A phenylalanine, flanked by two valines on a strand near the N-terminus, marks this site on toxin RelG from Flavisolibacter ginsenosidimutans. Helices beside the strand make up most of the remaining surface.

The target sequence, possibly one domain of the protein, was: MYKVFVSEKVENEVKKIPIQYAKKIVEKINLLSENPRPYGNNKLSGFDNLYRIRVGIYRIIYTIEDEILTVEVVKVDHRNSAYK

The starting binder, a nanobody, was: QVQLVESGGGLVQAGGSLRLSCAASGRTFSINAMGWFRQAQGKEREFVATIDWSGGSTYYTNSVKGRFTISRDDATNTVYLQMNSLKPEDTAIYYCAASRIYSLLLLQYDGAYNYWGQGTQVTVSS

Backbone model:
């Protein structure tokens, strides 16, 4: 089991997201405690221990520290749609 | 594996009080927060209150703030919900839940919880 930490900054980011997506994002964050590298994860190049998973148009950016069984969620955001 | 058992529900007149209890058993070491949700007939389950295990920080939905108090007893792995000044709109099945994540504000979402109790009915008559 991994300990999953969510900063106040990330909590505030999630609160700005429409409820139907926020619920799915929180579910995915919770599942990182069981598996920090779920199917569809990407390790981000150029960064140490930084990973990404997607939830619709949103992404969850987090770190994994296997030696201490810890995940820290560092950002939740989305890309603007192509119409921009 | 964690099991959660609620108790203390019942029928009470408006303005009255009830205290709900939720005892956790099994692999409780992995629990980092516990909370209460409720579901009224024909409505979606909604968040009521949560308490984290590390600092004892609490968070309440606005409609119960000032009337309900969540607390815990670490020696017995039990969480309580003291419900005062009860209103008919508080009528619902109350569910205890436990979470493995370290967050306070995300604990308002039911997806943050890994374990759920069976529920206990609270009925507030006018």
């Amino acid at each position: 089991m991994y300990k999953v930490f969510v900063s106040e900054k990330v909590e505030n980011e999630v609160k700005k997201i429409p409820i139907q997506y926020a619920k799915k994002i929180v579910e995915k964050i919770n599942l990182l405690s069981e598996n920090p590298r779920p199917y569809g994860n990407n390790k981000l190049s150029g960064f140490d221990n930084l990973y990404r998973i997607r939830v619709g148009i949103y992404r969850i950016i987090y770190t994994i520290e296997d030696e201490i069984l810890t995940v820290e969620v560092v950002k939740v955001d989305h890309r603007n749609s192509a119409y921009k | 594996q964690v099991q959660l058992v609620e108790s203390g529900g019942g029928l009470v007149q408006a303005g009255g009080s009830l205290r709900l209890s939720c005892a956790a058993s099994g692999r409780t070491f992995s629990i980092n927060a516990m909370g209460w949700f409720r579901q009224a007939q024909g409505k979606e389950r909604e968040f009521v209150a949560t308490i984290d295990w590390s600092g004892g920080s609490t968070y309440y939905t606005n409609s119960v703030k000032g009337r309900f108090t969540i607390s815990r007893d670490d020696a017995t792995n039990t969480v309580y919900l003291q419900m005062n000044s009860l209103k008919p709109e508080d009528t619902a099945i109350y569910y205890c839940a436990a979470s493995r994540i370290y967050s306070l504000l995300l604990l308002q979402y039911d997806g943050a919880y890994n374990y759920w109790g069976q529920g206990t009915q609270v009925t507030v008559s006018s």

All structures were computed, and so was every gain, loss or tie in binding; nothing was measured. Numbering is sequential along each chain and follows no antibody scheme. Positions from 100 upward belong to the binder's CDR3, and lower numbers are the target's unless marked otherwise.

In the starting model, CDR3 paired its backbone with the strand at V4 and V6, laid L106 and Y109 against the helices, and made polar contacts with E11, N30, S33 and E34. Each mutant was built on the current lead, initially this design.

## Mutant 1: Y102G+L106K

Y102 lay over K3, V4 and F5, and L106 touched V6, E11, V14 and V26. Computationally, Y102G+L106K bound far less favorably than the current lead. The pose shifted, G102 kept only the backbone pairing, and K106 left the valines to sit beside the like-charged K15. Lost hydrophobic contact and charge repulsion probably both contributed.

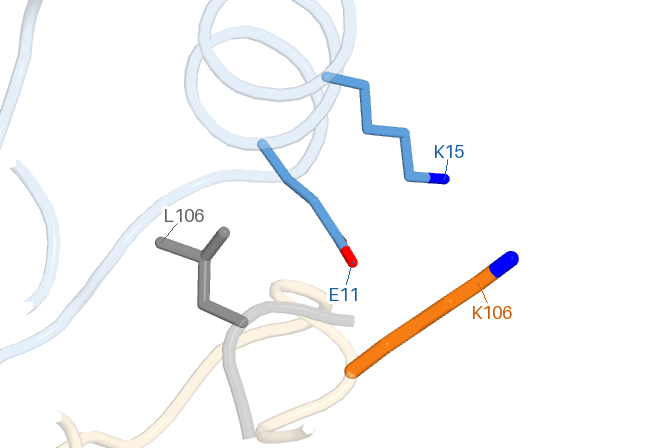
L106K near target E11 and K15, with the old binder laid onto the new pose, the old side chain gray, the new one orange and target residues blue. Here and below, any dashes link polar atoms that lie close in one sampled model; the description keeps to bonds found in a majority of the models.

## Mutant 2: Y102A+L106H

Alanine replaced the tyrosine on the strand, and histidine the leucine among the valines. The resulting complex was predicted to be looser than the current lead's. A102 touched K3 but lost F5 and the backbone bond to V6, while H106 lay against E8 and E11. The valine patch seemed a poor home for a polar ring, though either change could have been responsible.

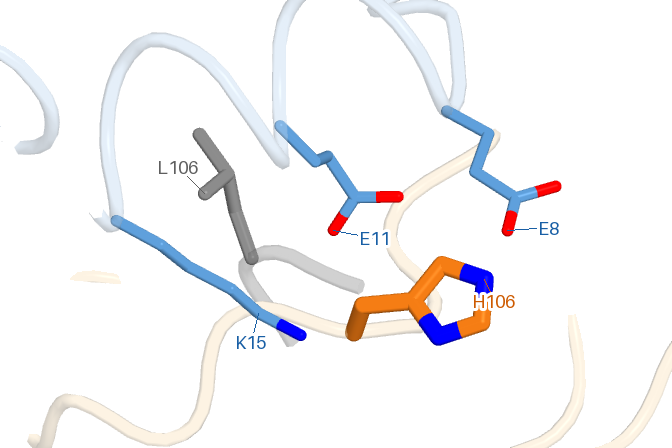
L106H near target E8, E11 and K15, with the old binder laid onto the new pose.

## Mutant 3: Y102D+L106R

Both positions, one covering F5 and the other V6, V14 and V26, received charged side chains. Engineered into the current lead, Y102D+L106R greatly loosened predicted binding. No reliable pose emerged, plausibly because charges are costly to bury against nonpolar surface.

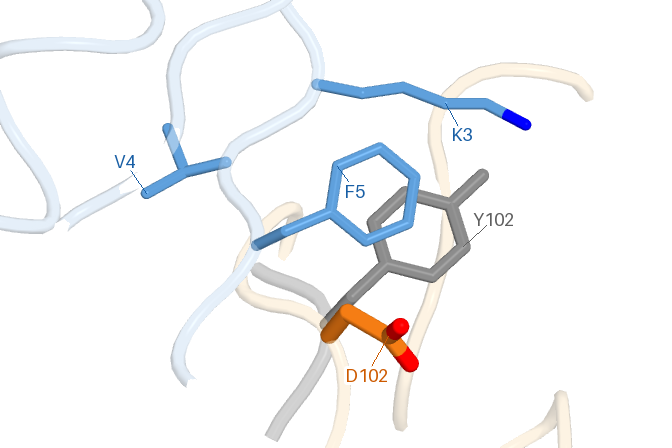
Y102D with target K3, V4 and F5.

## Mutant 4: L105N+A112Y

L105 rested on E11 and hydrogen-bonded to it through the backbone, while A112 only grazed V26 and N30. Set against the current lead, L105N+A112Y was predicted to be far worse. The model settled on no dependable placement, so the effects of added polarity at 105 and added bulk at 112 could not be separated.

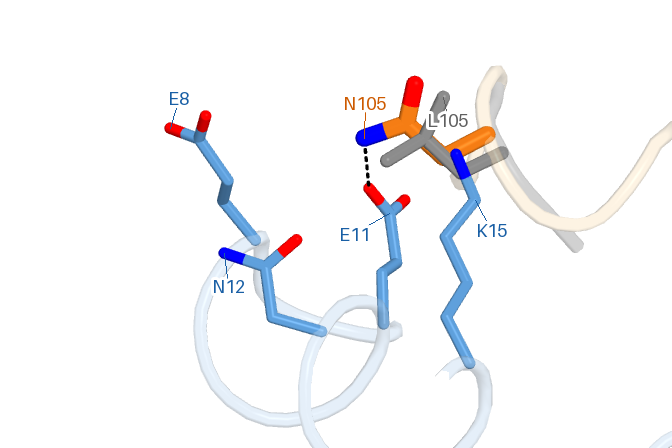
L105N with target E8, E11, N12 and K15.

## Mutant 5: Y102G+A112L

This mutant removed the ring lying on K3 and F5 and enlarged the alanine near V26 and N30. With Y102G+A112L, binding was expected to fall far below that of the current lead. The pose was too uncertain to interpret. Glycine may have made the loop too flexible, or leucine may have crowded it.

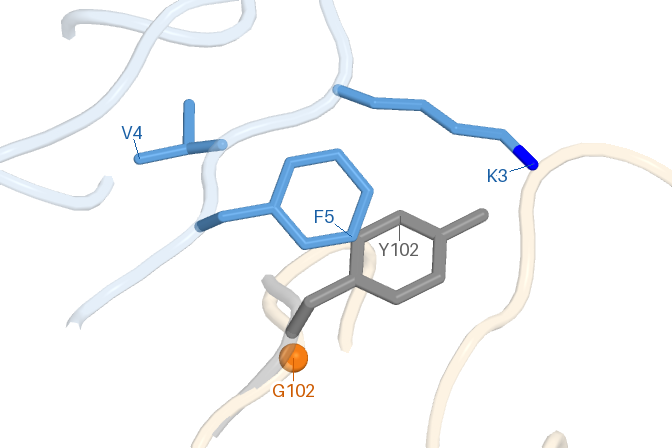
Y102G with target K3, V4 and F5.

## Mutant 6: Y109L

Y109 covered I19, A22 and V26. In the current lead, Y109L appeared unfavorable to modelled binding. Leucine kept A22 and V26 and reached K23 but lost I19, and L104 lost its backbone bond to E11. A broad aromatic ring probably spanned this surface better than a shorter, branched chain.

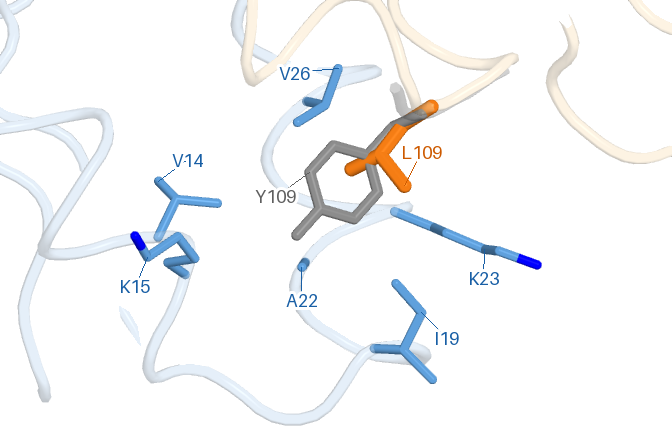
Y109L with target V14, K15, I19, A22, K23 and V26.

## Mutant 7: Y102W

Tryptophan replaced the tyrosine spanning K3, V4 and F5. The binder carrying Y102W was computed to bind less well than the current lead. The backbone pairing survived, but W102 packed only against F5, and L105 and L106 both lost contacts with E11. The larger ring apparently disturbed the loop without covering more of the strand.

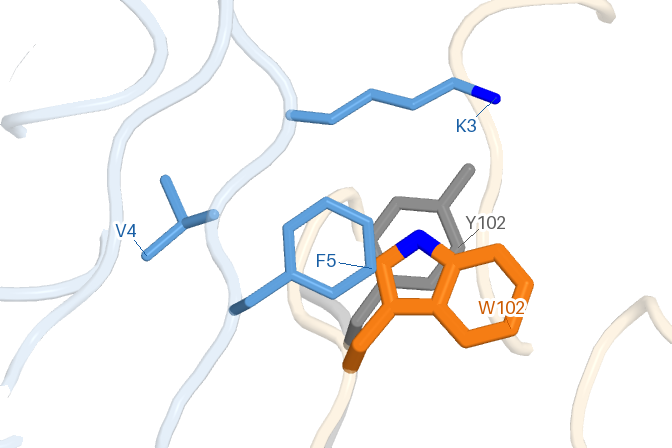
Y102W with target K3, V4 and F5.

## Mutant 8: Y102L+Y113L

Leucine replaced both Y102, on the strand, and Y113, which only brushed N30. The modelled complex was much looser than with the current lead. L102 kept the backbone pairing and F5 but gave up K3, while L113 remained peripheral. S103 also lost V6 and Y109 lost I19, suggesting that the disturbance spread along the loop.

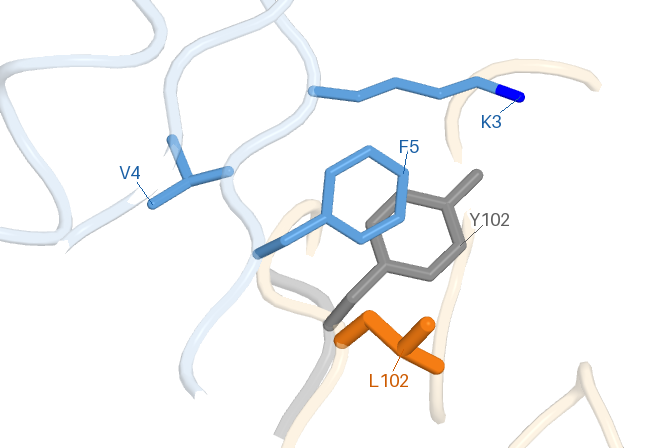
Y102L with target K3, V4 and F5.

## Mutant 9: S103N+A112Y

S103 sat against V6 and hydrogen-bonded to E11, and A112 lay just within reach of V26 and N30. Introduced into the current lead, S103N+A112Y weakened predicted binding. N103 bonded to the V6 backbone in place of E11, and Y112 made a backbone bond to N30. These gains apparently did not repay the loss of the backbone bonds from Y102 to V6 and from L104 to E11.

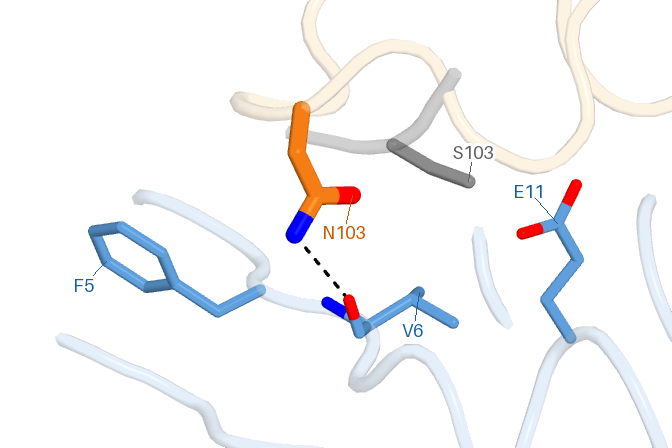
S103N with target F5, V6 and E11.

## Mutant 10: L106S+G111Y

L106 filled the valine patch, and G111 bonded to N30 through its backbone. Against the current lead, the prediction for L106S+G111Y was far worse. No convincing pose was found. Serine would leave the patch largely uncovered, and tyrosine might not fit where glycine had, but neither change was tested alone.

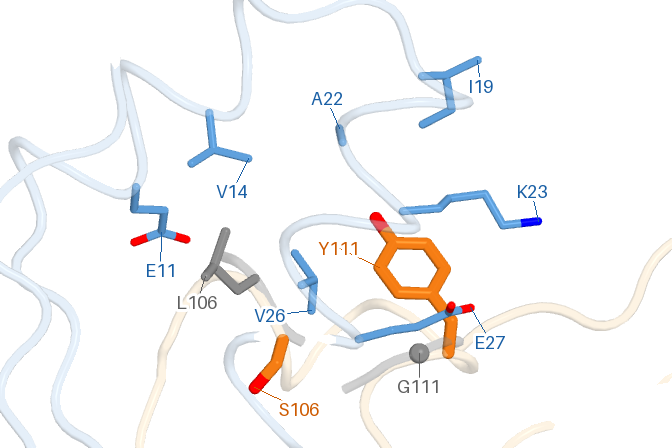
L106S+G111Y with target E11, V14, I19, A22, K23, V26 and E27.

## Mutant 11: R100Y+L105R

R100 touched M1, hydrogen-bonded to S33 and formed a salt bridge with E34, while L105 lay on E11. With R100Y+L105R, binding was expected to stay about level with the current lead, which was retained. Y100 packed against M1 and S33 without the salt bridge. R105 kept the E11 contacts despite the nearby positive charge of K15, and Y109 gained K23. Either both positions were tolerant or the effects cancelled.

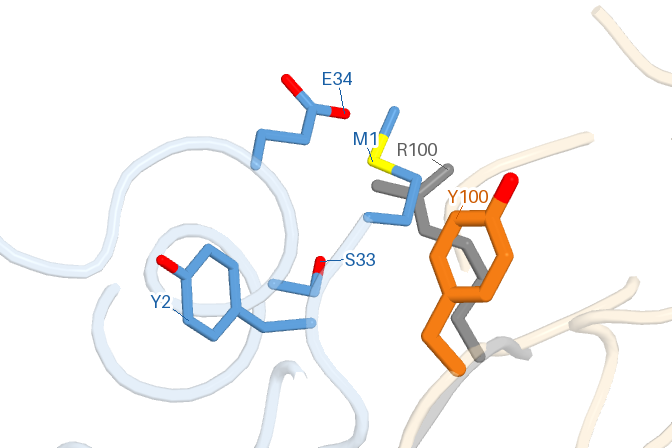
R100Y with target M1, Y2, S33 and E34.

## Mutant 12: L105I

Isoleucine replaced the leucine that packed against E11 and bonded to it through the backbone. L105I appeared favorable to computed binding, and the mutant became the current lead. I105 lay against both E11 and K15, L106 reached I29, and Y109 traded I19 for K23. Backbone bonds to E11 and V6 were lost, so the gain probably came from better nonpolar packing as the loop resettled.

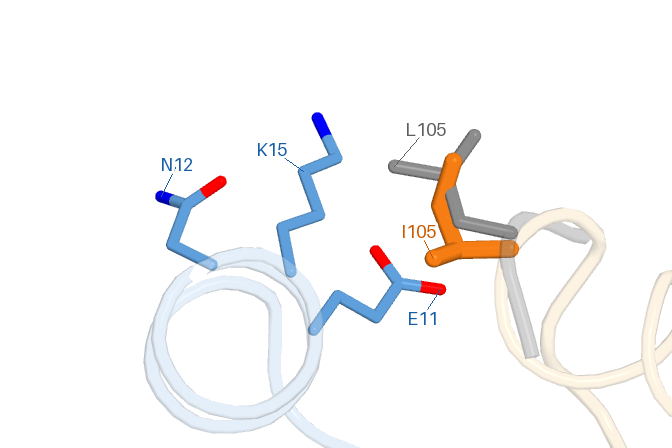
L105I with target E11, N12 and K15.

## Mutant 13: S103N+Y109N

In the current lead, S103 touched V6 and bonded to E11, and Y109 covered V14, A22, K23 and V26. Computationally, S103N+Y109N bound much less favorably. No trustworthy pose remained. A small amide would be a poor cover for that largely nonpolar surface, although the change at 103 may have shared the blame.

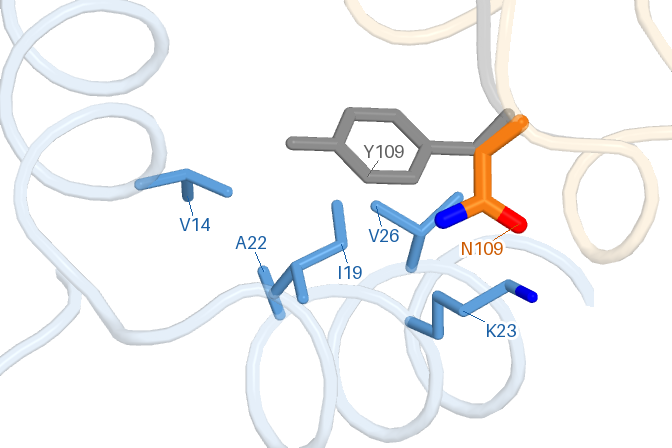
Y109N with target V14, I19, A22, K23 and V26.

## Mutant 14: Y113T

Y113 made only glancing contact with N30. The complex bearing Y113T was predicted to be looser than the current lead's. T113 was just as peripheral, but Y102 lost packing against V4 and L106 lost I29. Direct contacts did not explain the result; the tyrosine may have supported the shape of CDR3.

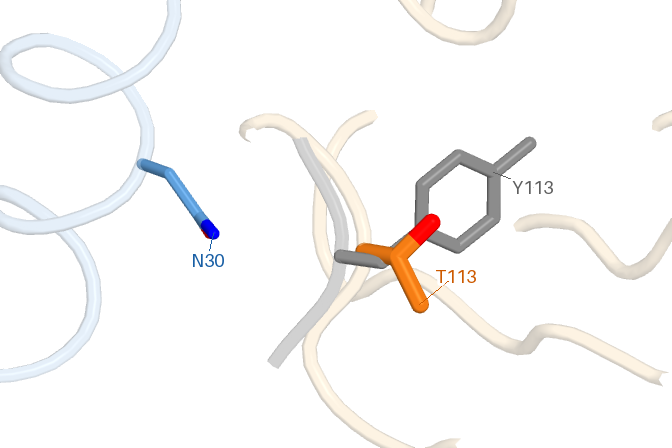
Y113T with target N30.

## Mutant 15: Y102S+G111P

Y102 now hydrogen-bonded to K3 as well as covering the strand, while G111 offered only its backbone to N30. Together, Y102S+G111P tightened predicted binding, and the mutant became the current lead. S102 kept F5 and the backbone bond to V4, and the binder's N32 in CDR1 took up contact with K3. P111 added packing against K23 and E27, A112 gained a backbone bond to N30, and Y109 regained I19. Serine may have made room for CDR1 while proline stiffened the loop, but neither could be credited alone.

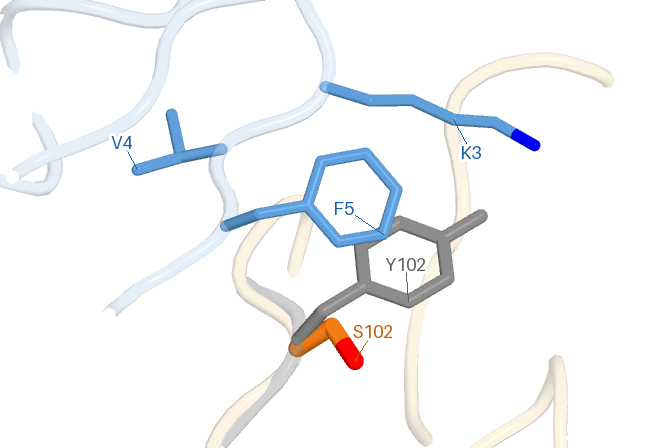
Y102S with target K3, V4 and F5.

## Mutant 16: I105R+L106Y

I105 lay on E11 and K15, and L106 on V6, V14, V26 and I29. Compared with the current lead, I105R+L106Y was predicted to be far worse. R105 sat near the like-charged K15, while Y106 reached further, to V10 and I25, and Y109 lost V26. Since arginine at 105 had been tolerated in mutant 11, crowding by Y106 was the likelier cause, though it was not isolated.

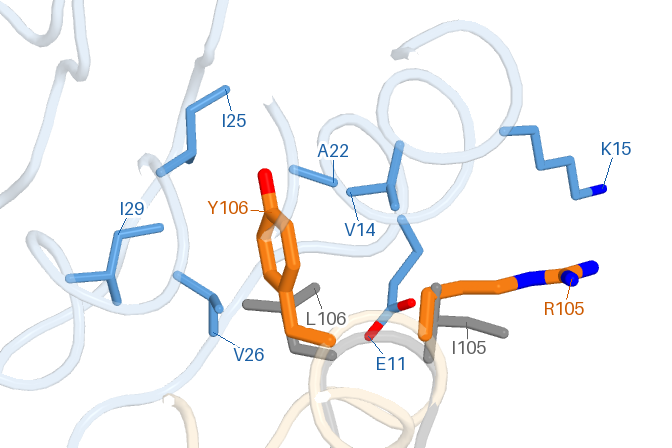
I105R+L106Y with target E11, V14, K15, A22, I25, V26 and I29.

## Mutant 17: N32I+D110E

The binder's N32 rested on K3 and F5, and D110 scarcely reached K23. With N32I+D110E, binding was expected to increase, and this mutant became the current lead. The binder's I32 kept the same partners, while E110 made no lasting target contact. Isoleucine plausibly suited the phenyl ring and the lysine's hydrocarbon stem better than an amide did, but an indirect contribution from E110 remained possible.

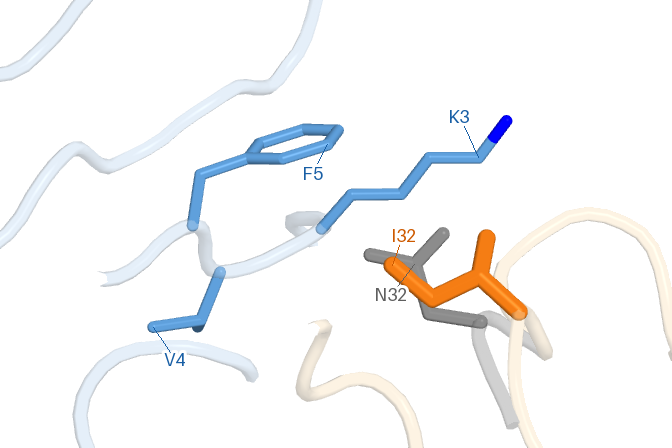
N32I with target K3, V4 and F5.

## Mutant 18: Y109F+P111G

Y109 covered I19, A22, K23 and V26, and P111 touched K23 and E27. Y109F+P111G appeared inconsequential for modelled binding, so the current lead stayed. F109 kept the tyrosine's partners and added V14, while G111 retained only the backbone bond to N30. The hydroxyl and the proline may both have been dispensable, or a gain at one position may have offset a loss at the other.

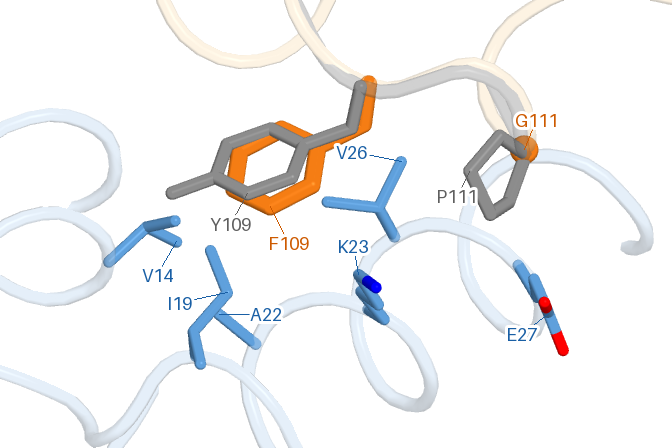
Y109F+P111G with target V14, I19, A22, K23, V26 and E27.

## Mutant 19: S102V

S102 touched F5 and paired with the V4 backbone. The binder carrying S102V was computed to bind less favorably than the current lead. Valine kept both contacts, but the binder's I32 lost F5. The branched side chain probably competed with CDR1 for room beside the ring.

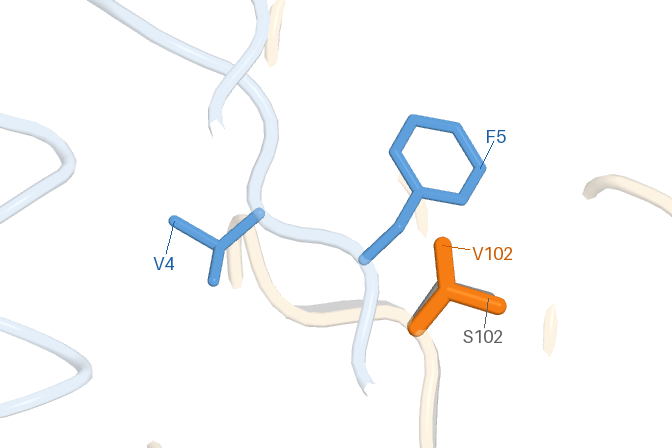
S102V with target V4 and F5.

## What the target wants

The best design overall was mutant 17, carrying N32I+Y102S+L105I+D110E+G111P. It was predicted to bind far better than the start, with a confidently modelled interface.

Its sequence was: QVQLVESGGGLVQAGGSLRLSCAASGRTFSIIAMGWFRQAQGKEREFVATIDWSGGSTYYTNSVKGRFTISRDDATNTVYLQMNSLKPEDTAIYYCAASRISSLILLQYEPAYNYWGQGTQVTVSS

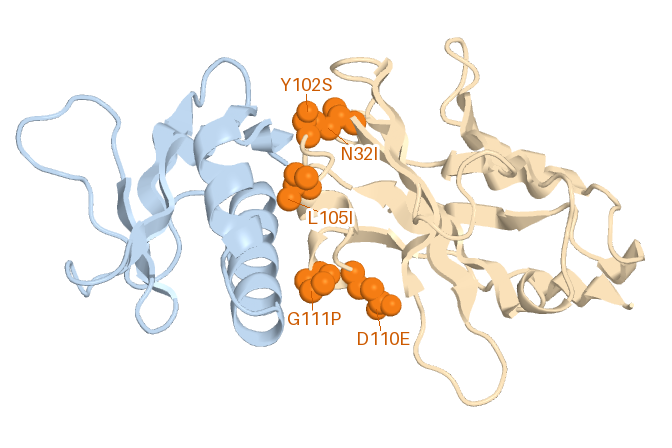
The whole final complex, with the target pale blue, the binder pale orange and side chains that differ from the start shown as orange spheres.

On the strand, the predictions favored backbone pairing with V4 and nonpolar cover for K3 and F5. Tyrosine at 102 first supplied that cover, and the best design shared it between a small serine there and isoleucine at binder position 32. Tryptophan in place of the tyrosine and valine in place of the serine each lowered predicted binding.

On the helices, they favored isoleucine at 105 against E11 and K15, leucine at 106 among V6, V14, V26 and I29, and an aromatic ring at 109 over I19, A22, K23 and V26. Every mutant with a charged, polar or larger residue at 106 fared worse, although each carried a second change.

Around this core, the best design kept S103 bonded to E11, I101 against V4 and N30, and hydrogen bonds to N30 from positions 111, 112 and 114. Proline or glycine served at 111, and the salt bridge from R100 to E34 appeared replaceable in one paired mutant. The predictions argued against asparagine at 103 and bulk at 112, both seen only in pairs, and against shrinking Y113, however little of the target it touched.